# Nanobody variants against a bacterial transcriptional regulator

The target was a transcriptional regulator from Gammaproteobacteria.

Target sequence: MKARIGIMSNALVQKYMLAIASGKYHREADEPKIWFVSINALGQILNPENIALLRLMTKHQPETISELAALSNRQLSNLSVTLQTLNGHGFVELIKTGRKVKPKALYTDFEIIVDSAFEARINAA

Starting nanobody, numbered sequentially along the chain: AVQLQASGGGFVQPGGSLRLSCAASGFTFSNYLMGWFRQAPGKEREFVSAIMQLGGITYYADSVKGRFTISRDNSKNTVYLQMNSLRAEDTATYYCAAIRLWSFRGSEPEAYWGQGTQVTVSS

A model of the two together, with the target as the first chain:
């Protein structure tokens, strides 16, 4: 599964949301669903260790964060913080089942898009 | 039938707090970005805050950063806006909206709007 990640300012993302909600802009199928303000900001979240973690989740389908900790040889507390961060950016779903939380990777492959034509379409909306 | 029911508005003095709620039904809540927008008399509707489908990633207009906090509870199909340190400039009708970010062209609209709830900040 492939994520399309856009590099856009927070102001532009807000304008995009208002334009969509107001019916003034209609999305194309290939538009990004995840946004970062810079490539540097993206790299702090989508680093090699976290990409490997997403791959482990997809390959082994662990049922709990504790199982993922064992698979990844990570401390549970550090892993929980990492998973919350990845969840907040839309890379991981955390599925609550009773007292247990199943971590699910939403993407294993990534395209980073810096697209002035897309930005111009949002600004013209 | 889709419904977005915004509530929690009212009259408050400057510096006060209010908590808005928006209860959703008739669609798959966890598939939608939820947003709060506001419109003062004689002004264009403006963005206030938004929260991604899974929570965690939030957006705020510069005018409300540090004072407002958006949250959602997908098990209750509800989005919230905690508004602290309210100012006269925050006086507006507040609307919640559900926005589908995916380019899915089916019969579903790209956005659903709730009815507004009035917030009045005055001495």
């Amino acid at each position: 599964m492939k994520a399309r990640i856009g590099i856009m300012s927070n102001a532009l993302v807000q304008k995009y949301m208002l334009a969509i909600a107001s019916g003034k802009y209609h999305r194309e199928a290939d538009e990004p669903k995840i946004w970062f303000v810079s490539i540097n900001a993206l790299g702090q979240i989508l680093n090699p260790e976290n990409i490997a973690l997403l791959r482990l989740m997809t390959k082994h389908q662990p049922e709990t964060i504790s199982e993922l900790a064992a698979l990844s040889n990570r401390q549970l507390s550090n892993l929980s913080v990492t998973l919350q961060t990845l969840n907040g950016h839309g890379f991981v779903e955390l599925i609550k089942t009773g007292r247990k939380v199943k971590p699910k990777a939403l993407y294993t492959d990534f395209e980073i898009i810096v697209d002035s034509a897309f930005e111009a379409r949002i600004n013209a909306a | 039938a889709v419904q977005l029911q915004a509530s929690g508005g009212g009259f408050v003095q400057p510096g006060g707090s209010l908590r808005l709620s928006c209860a959703a039904s008739g669609f798959t809540f966890s598939n939608y970005l939820m947003g709060w927008f506001r419109q003062a008399p004689g002004k264009e509707r403006e963005f206030v805050s938004a929260i991604m489908q899974l929570g965690g990633i939030t957006y705020y207009a510069d005018s409300v950063k540090g004072r407002f906090t958006i949250s959602r509870d997908n098990s209750k199909n509800t989005v919230y806006l905690q508004m602290n340190s309210l100012r006269a400039e925050d006086t507006a009708t507040y609307y919640c909206a559900a926005i589908r970010l995916w380019s899915f062209r089916g019969s579903e609209p790209e956005a659903y709007w709730g009815q507004g709830t009035q917030v009045t900040v005055s001495s």

All structures and effects on binding described here were predicted by a model, not measured at the bench.

## Candidate 1: L101R

L101R in the binder was expected to raise affinity for the target. In CDR3, leucine had packed against target W35 and made a backbone hydrogen bond to target R27, whereas arginine only grazed R27. These contacts did not explain the gain. The candidate became the parent sequence.

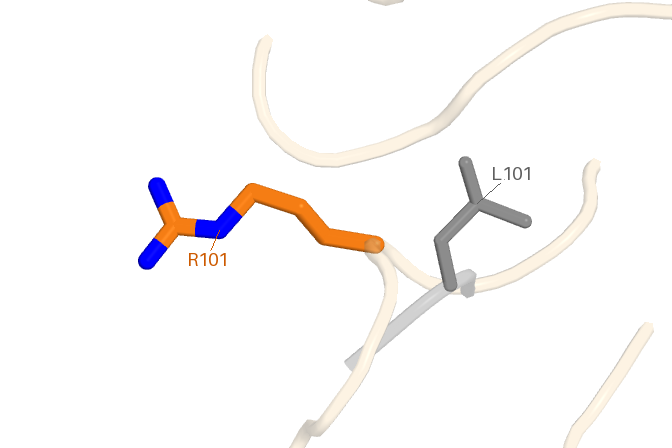
L101R, with the old binder laid onto the new pose and no target residue near enough to draw (close-ups show old side chains gray, new ones orange and target residues blue). The close-ups each come from a single predicted structure, whose polar contacts are dashed; the discussion ignores those that don't recur across predictions.

## Candidate 2: Y59R

Y59R was likely a setback and was dropped. The CDR2 tyrosine had rested on V13 and M17 of a target helix, while arginine hydrogen-bonded to target N10. That polar link probably could not repay the lost hydrophobic packing.

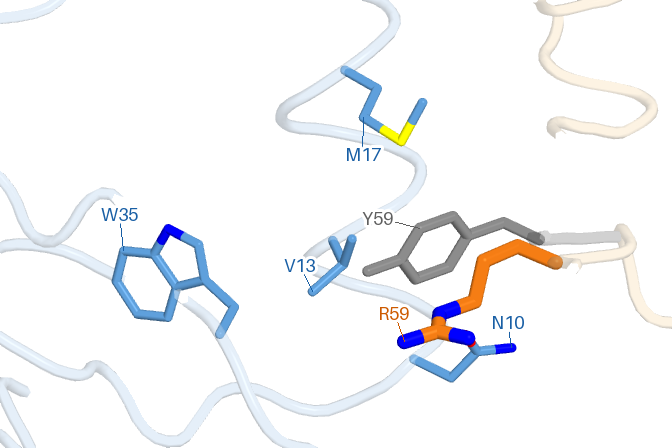
Y59R with target N10, V13, M17 and W35.

## Candidate 3: L54D+R101L+W102L

With L54D+R101L+W102L in place, the binder was predicted to underperform the parent sequence, which was retained. In CDR2, position 54 traded packing against target N87 for a hydrogen bond to the G88 backbone. Position 101 remained marginal. Binder W102 had covered target Y16, M17, K33 and W35, but leucine met only G90. Losing that broad ring was a plausible cost, though it was not tested alone.

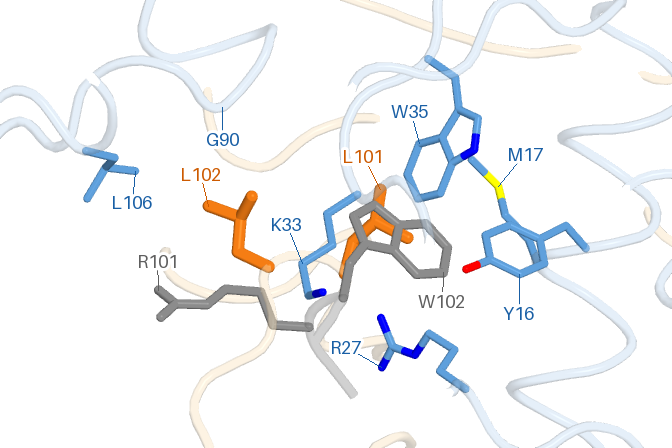
W102L and R101L with target Y16, M17, R27, K33, W35 and G90.

## Candidate 4: A50L+I99Y

The A50L+I99Y form was predicted to grip the target far less tightly and was discarded. Binder A50 in CDR2 and I99 in CDR3 had both touched target M17, with I99 also reaching A21. No reliable pose emerged, so crowding of this helix by the larger side chains was only an inference.

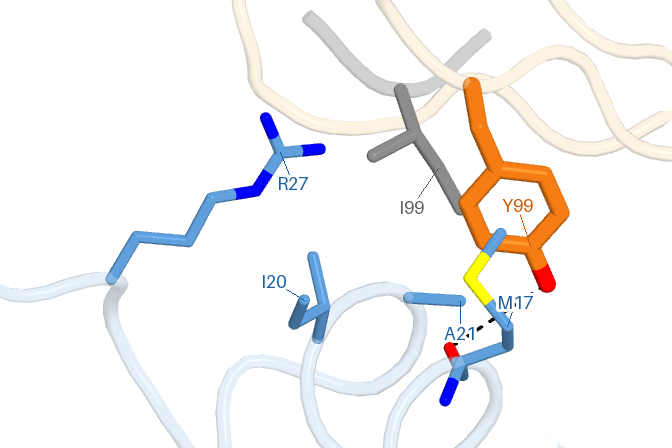
I99Y with target M17, I20, A21 and R27.

## Candidate 5: R100N

In terms of predicted binding, R100N was neither a gain nor a loss. This CDR3 position hydrogen-bonded to target R27 through its backbone, which asparagine could supply just as arginine had. The parent sequence kept R100.

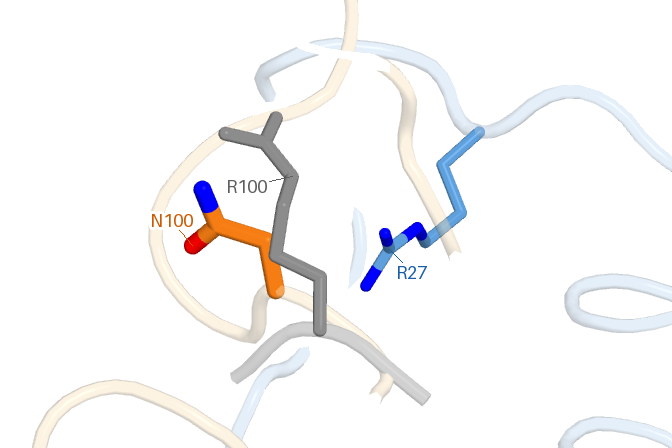
R100N beside target R27.

## Candidate 6: Y59H+I99L+R100N

Y59H+I99L+R100N was expected to lower affinity sharply and was not kept. The binder could not be placed with confidence. Since R100N alone had been neutral, suspicion fell on positions 59 and 99, where a smaller, more polar ring and a differently branched side chain may have spoiled the fit against target V13, M17 and A21.

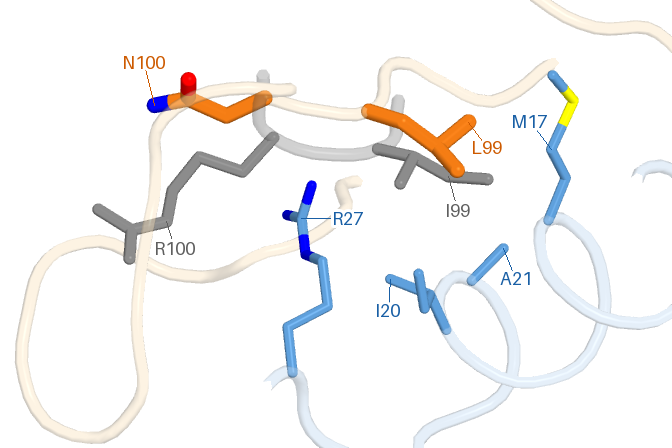
I99L and R100N with target M17, I20, A21 and R27.

## Candidate 7: L33I+G56L+R100N

L33I+G56L+R100N was likely an improvement, and all three changes entered the parent sequence. In CDR1, I33 kept target M17 and added W35. In CDR2, L56 lay against target T85 and G88, where glycine had made no lasting contact. Binder N100 preserved the backbone bond to target R27, while R101 gained a hydrogen bond to the target K33 backbone and S103 bonded to R27. Extra hydrophobic burial probably helped, but no single change could be credited.

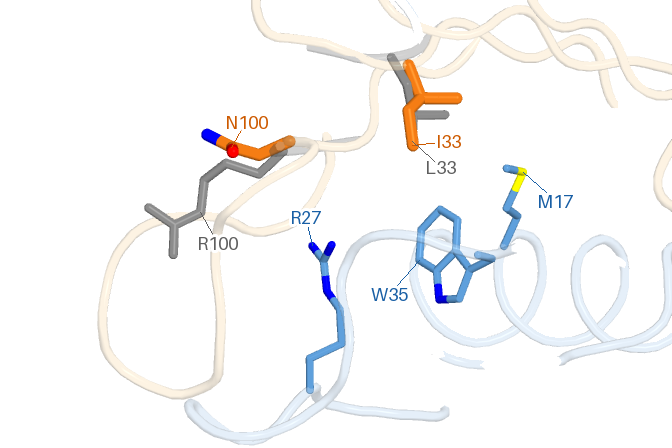
L33I and R100N with target M17, R27 and W35.

## Candidate 8: L56D+F104R

With L56D+F104R, the modelled binder fell short of the parent sequence and was set aside. Aspartate only brushed target T85 and G88, and arginine gave up phenylalanine's packing along target R27, E28 and A29. Binder S103 also lost its bonds to R27. Either new charge could have been a poor substitute for nonpolar surface.

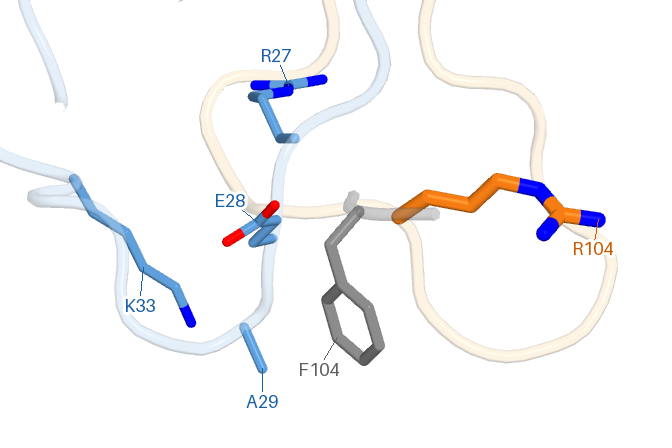
F104R with target R27, E28, A29 and K33.

## Candidate 9: I99Y+R105S+E110Y

The I99Y+R105S+E110Y form was predicted to hold the target much more weakly and was rejected. These CDR3 changes enlarged the residue facing target M17 and A21 and removed the charges behind the salt bridges from R105 to target E28 and from E110 to target R27. No trustworthy pose was obtained, and the effects could not be separated.

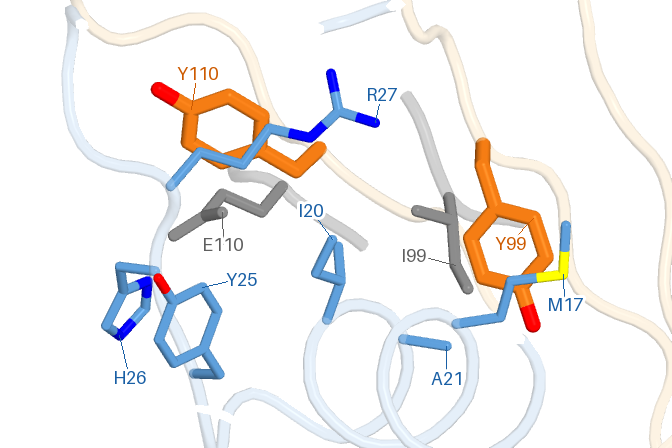
I99Y and E110Y with target M17, I20, A21, Y25, H26 and R27.

## Candidate 10: S103A+F104L+E110F

For predicted binding, S103A+F104L+E110F was a long step backward, leaving the parent sequence unchanged. Binder F110 leaned on target H26 but could not reproduce glutamate's hydrogen bonds or its salt bridge to R27. Binder A103 and L104 merely skimmed the loop their predecessors had held, and N100 lost its bond to R27, suggesting that CDR3 had loosened broadly.

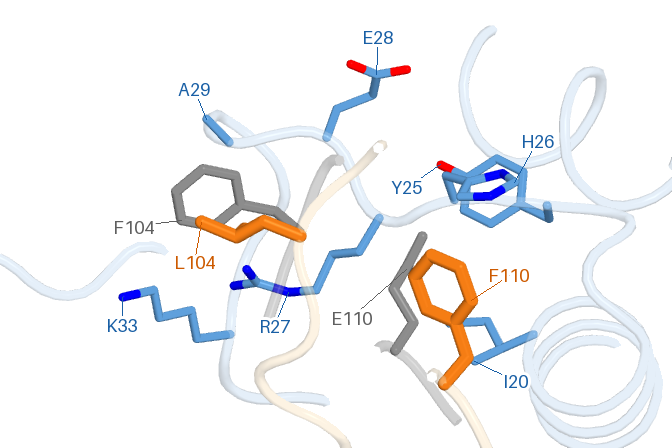
E110F and F104L with target H26, R27, E28 and A29.

## Candidate 11: R101Y

R101Y was expected to leave affinity essentially intact and was not adopted. Tyrosine kept the hydrogen bond to the target K33 backbone and added packing against that residue. This perhaps offset the loss of hydrogen bonds from binder positions 101, 103 and 105 to target R27.

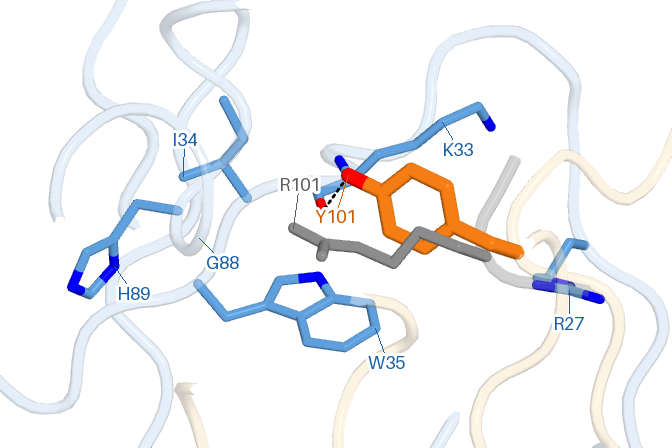
R101Y with target R27, K33, W35 and H89.

## Candidate 12: I57F+I99P

I57F+I99P was likely a severe setback and went no further. The isoleucines had packed against target H89 and against M17 and A21, respectively. Proline may have distorted the start of CDR3, or phenylalanine may have crowded H89, but the pose was too uncertain to tell.

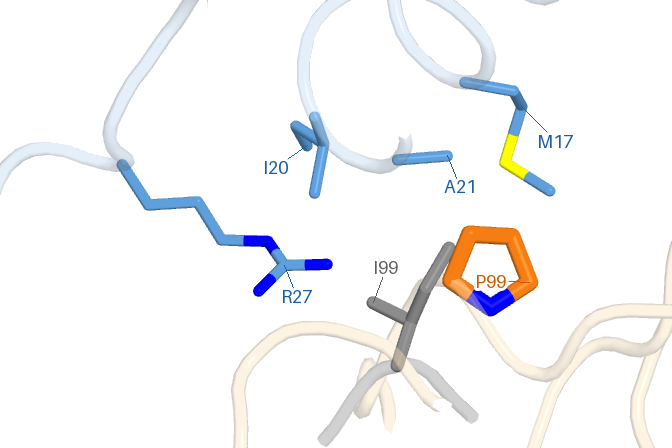
I99P with target M17, I20, A21 and R27.

## Candidate 13: S103G+E110F

With S103G+E110F in place, the binder was predicted to fall far below the parent sequence, which stood. Binder G103 lost serine's hydrogen bonds to target R27, and F110 exchanged glutamate's polar network for packing against target I20 and H26. Nonpolar contact seemed poor compensation, although this pair alone could not assign blame.

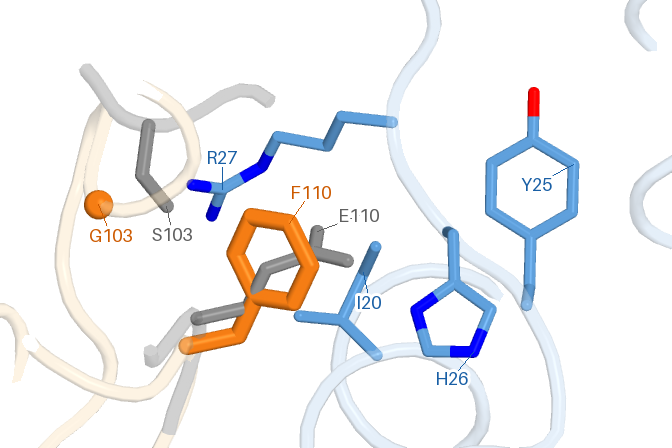
E110F and S103G with target I20, Y25, H26 and R27.

## Candidate 14: E110Y

The E110Y form was predicted to bind far less tightly and was discarded. Glutamate had hydrogen-bonded to target H26 and the R27 backbone and paired with the R27 charge. With tyrosine there was no dependable pose. This lone change pointed to the carboxylate as an anchor, consistent with every earlier replacement at 110.

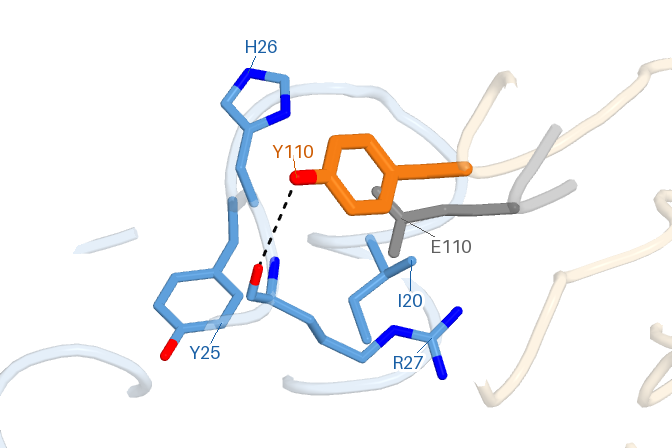
E110Y with target I20, Y25, H26 and R27.

## Candidate 15: S103G+F104N

In terms of computed binding, S103G+F104N was an improvement, and the candidate became the parent sequence. Locally, contacts were lost: G103 only grazed target R27 and K33, N104 had no stable partner, and R105 released target H26, R27 and E28. However, framework F37 gained target M17 and A21, and I99 gained I20. A more flexible CDR3 may have let the binder settle onto the helix.

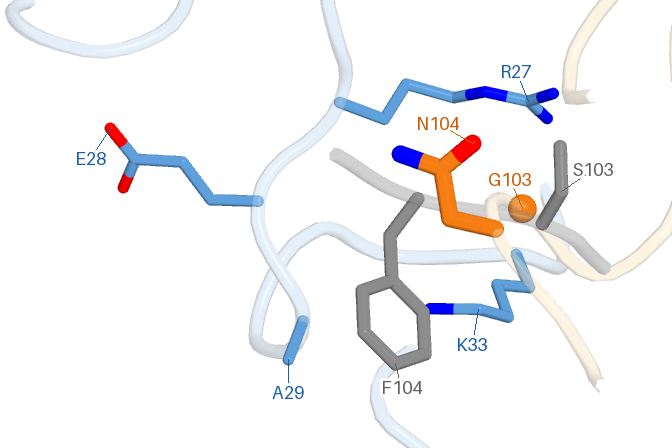
F104N and S103G with target R27, E28, A29 and K33.

## Candidate 16: I57S+R101L+W102V

I57S+R101L+W102V was expected to lower affinity and was dropped. Binder S57 swapped packing against target H89 for a hydrogen bond to the G88 backbone. Binder L101 contacted target R27 and K33 but lacked arginine's bonds to the K33 and H89 backbones, and V102 lost tryptophan's hold on K33. New contacts elsewhere, including binder A111 and W113 with target A21, apparently did not compensate.

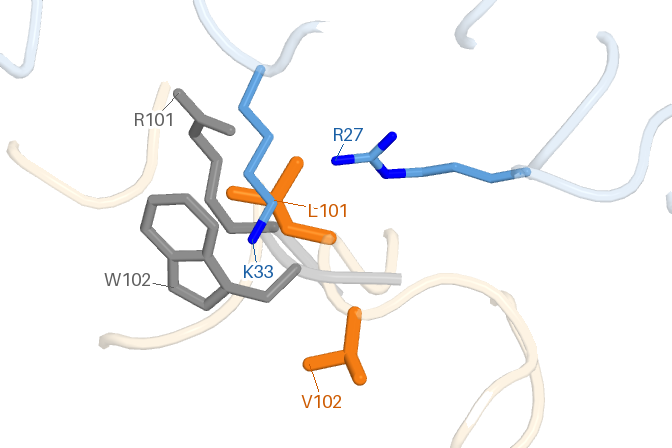
R101L and W102V with target R27 and K33, the old binder laid onto the new pose.

## Candidate 17: L56G+N100R+R101L

L56G+N100R+R101L was likely a major setback and was not carried forward. Glycine abandoned target T85 and G88, R100 brought a positive charge close to target R27, and L101 traded its bonds to target K33 and H89 for contacts with R27 and W35. Repulsion may have contributed, though arginine and asparagine had been interchangeable at 100 in an earlier background.

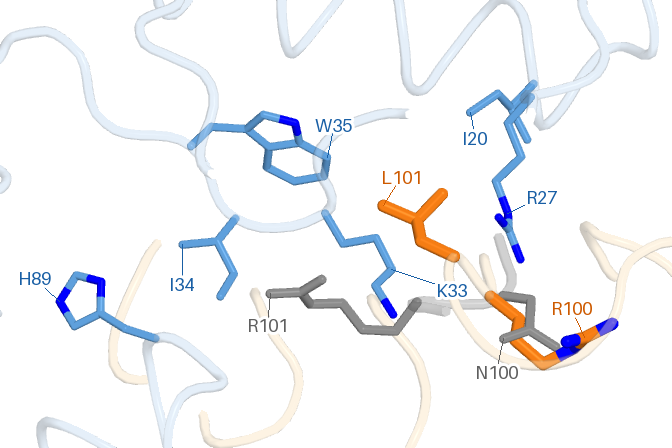
R101L and N100R with target R27, K33, W35 and H89.

## Candidate 18: N100S+R101Y

With N100S+R101Y, the binder was predicted to trail the parent sequence by a wide margin, and neither change was kept. Hydrogen bonds to target R27 and K33 survived, but the one to H89 did not. Binder I33 and M52 also left target W35, and F37 left A21. R101Y had been neutral earlier, so serine, the pairing or the altered CDR3 background could have been responsible.

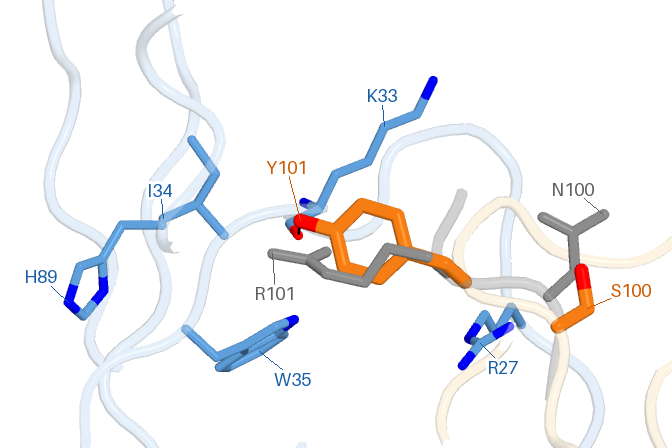
R101Y and N100S with target R27, K33, W35 and H89.

## What the predictions favored

Candidate 15 was the best design, carrying L33I+G56L+R100N+L101R+S103G+F104N. It had a confidently modelled interface and was predicted to bind far better than the start.

Final sequence: AVQLQASGGGFVQPGGSLRLSCAASGFTFSNYIMGWFRQAPGKEREFVSAIMQLGLITYYADSVKGRFTISRDNSKNTVYLQMNSLRAEDTATYYCAAINRWGNRGSEPEAYWGQGTQVTVSS

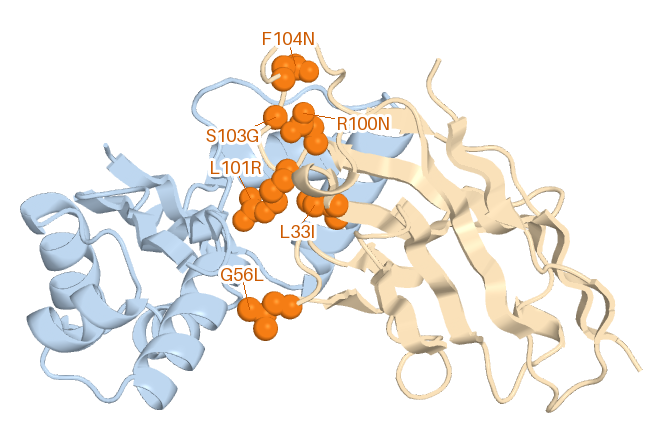
The final complex, with the target pale blue, the binder pale orange and side chains that differ from the start as orange spheres.

The predictions favored a close-fitting hydrophobic surface around target M17 and its helix, built from binder I33, F37, F47, A50, Y59 and I99. Beside it, aliphatic side chains at binder 54, 56 and 57 covered target T85, N87, G88 and H89. The target loop at H26 and R27 called for polar partners, above all glutamate at 110, supported by the backbone of N100. Near target K33, arginine at 101 was preferred to leucine, with tryptophan alongside at 102. Small or polar residues suited 103 and 104 as a pair, despite making fewer contacts.

The clearest things to avoid were an aromatic residue at 110 and arginine at 59. Replacing I99, shrinking W102 or removing L56 also accompanied weaker predicted binding each time, although those changes were only tried together with others.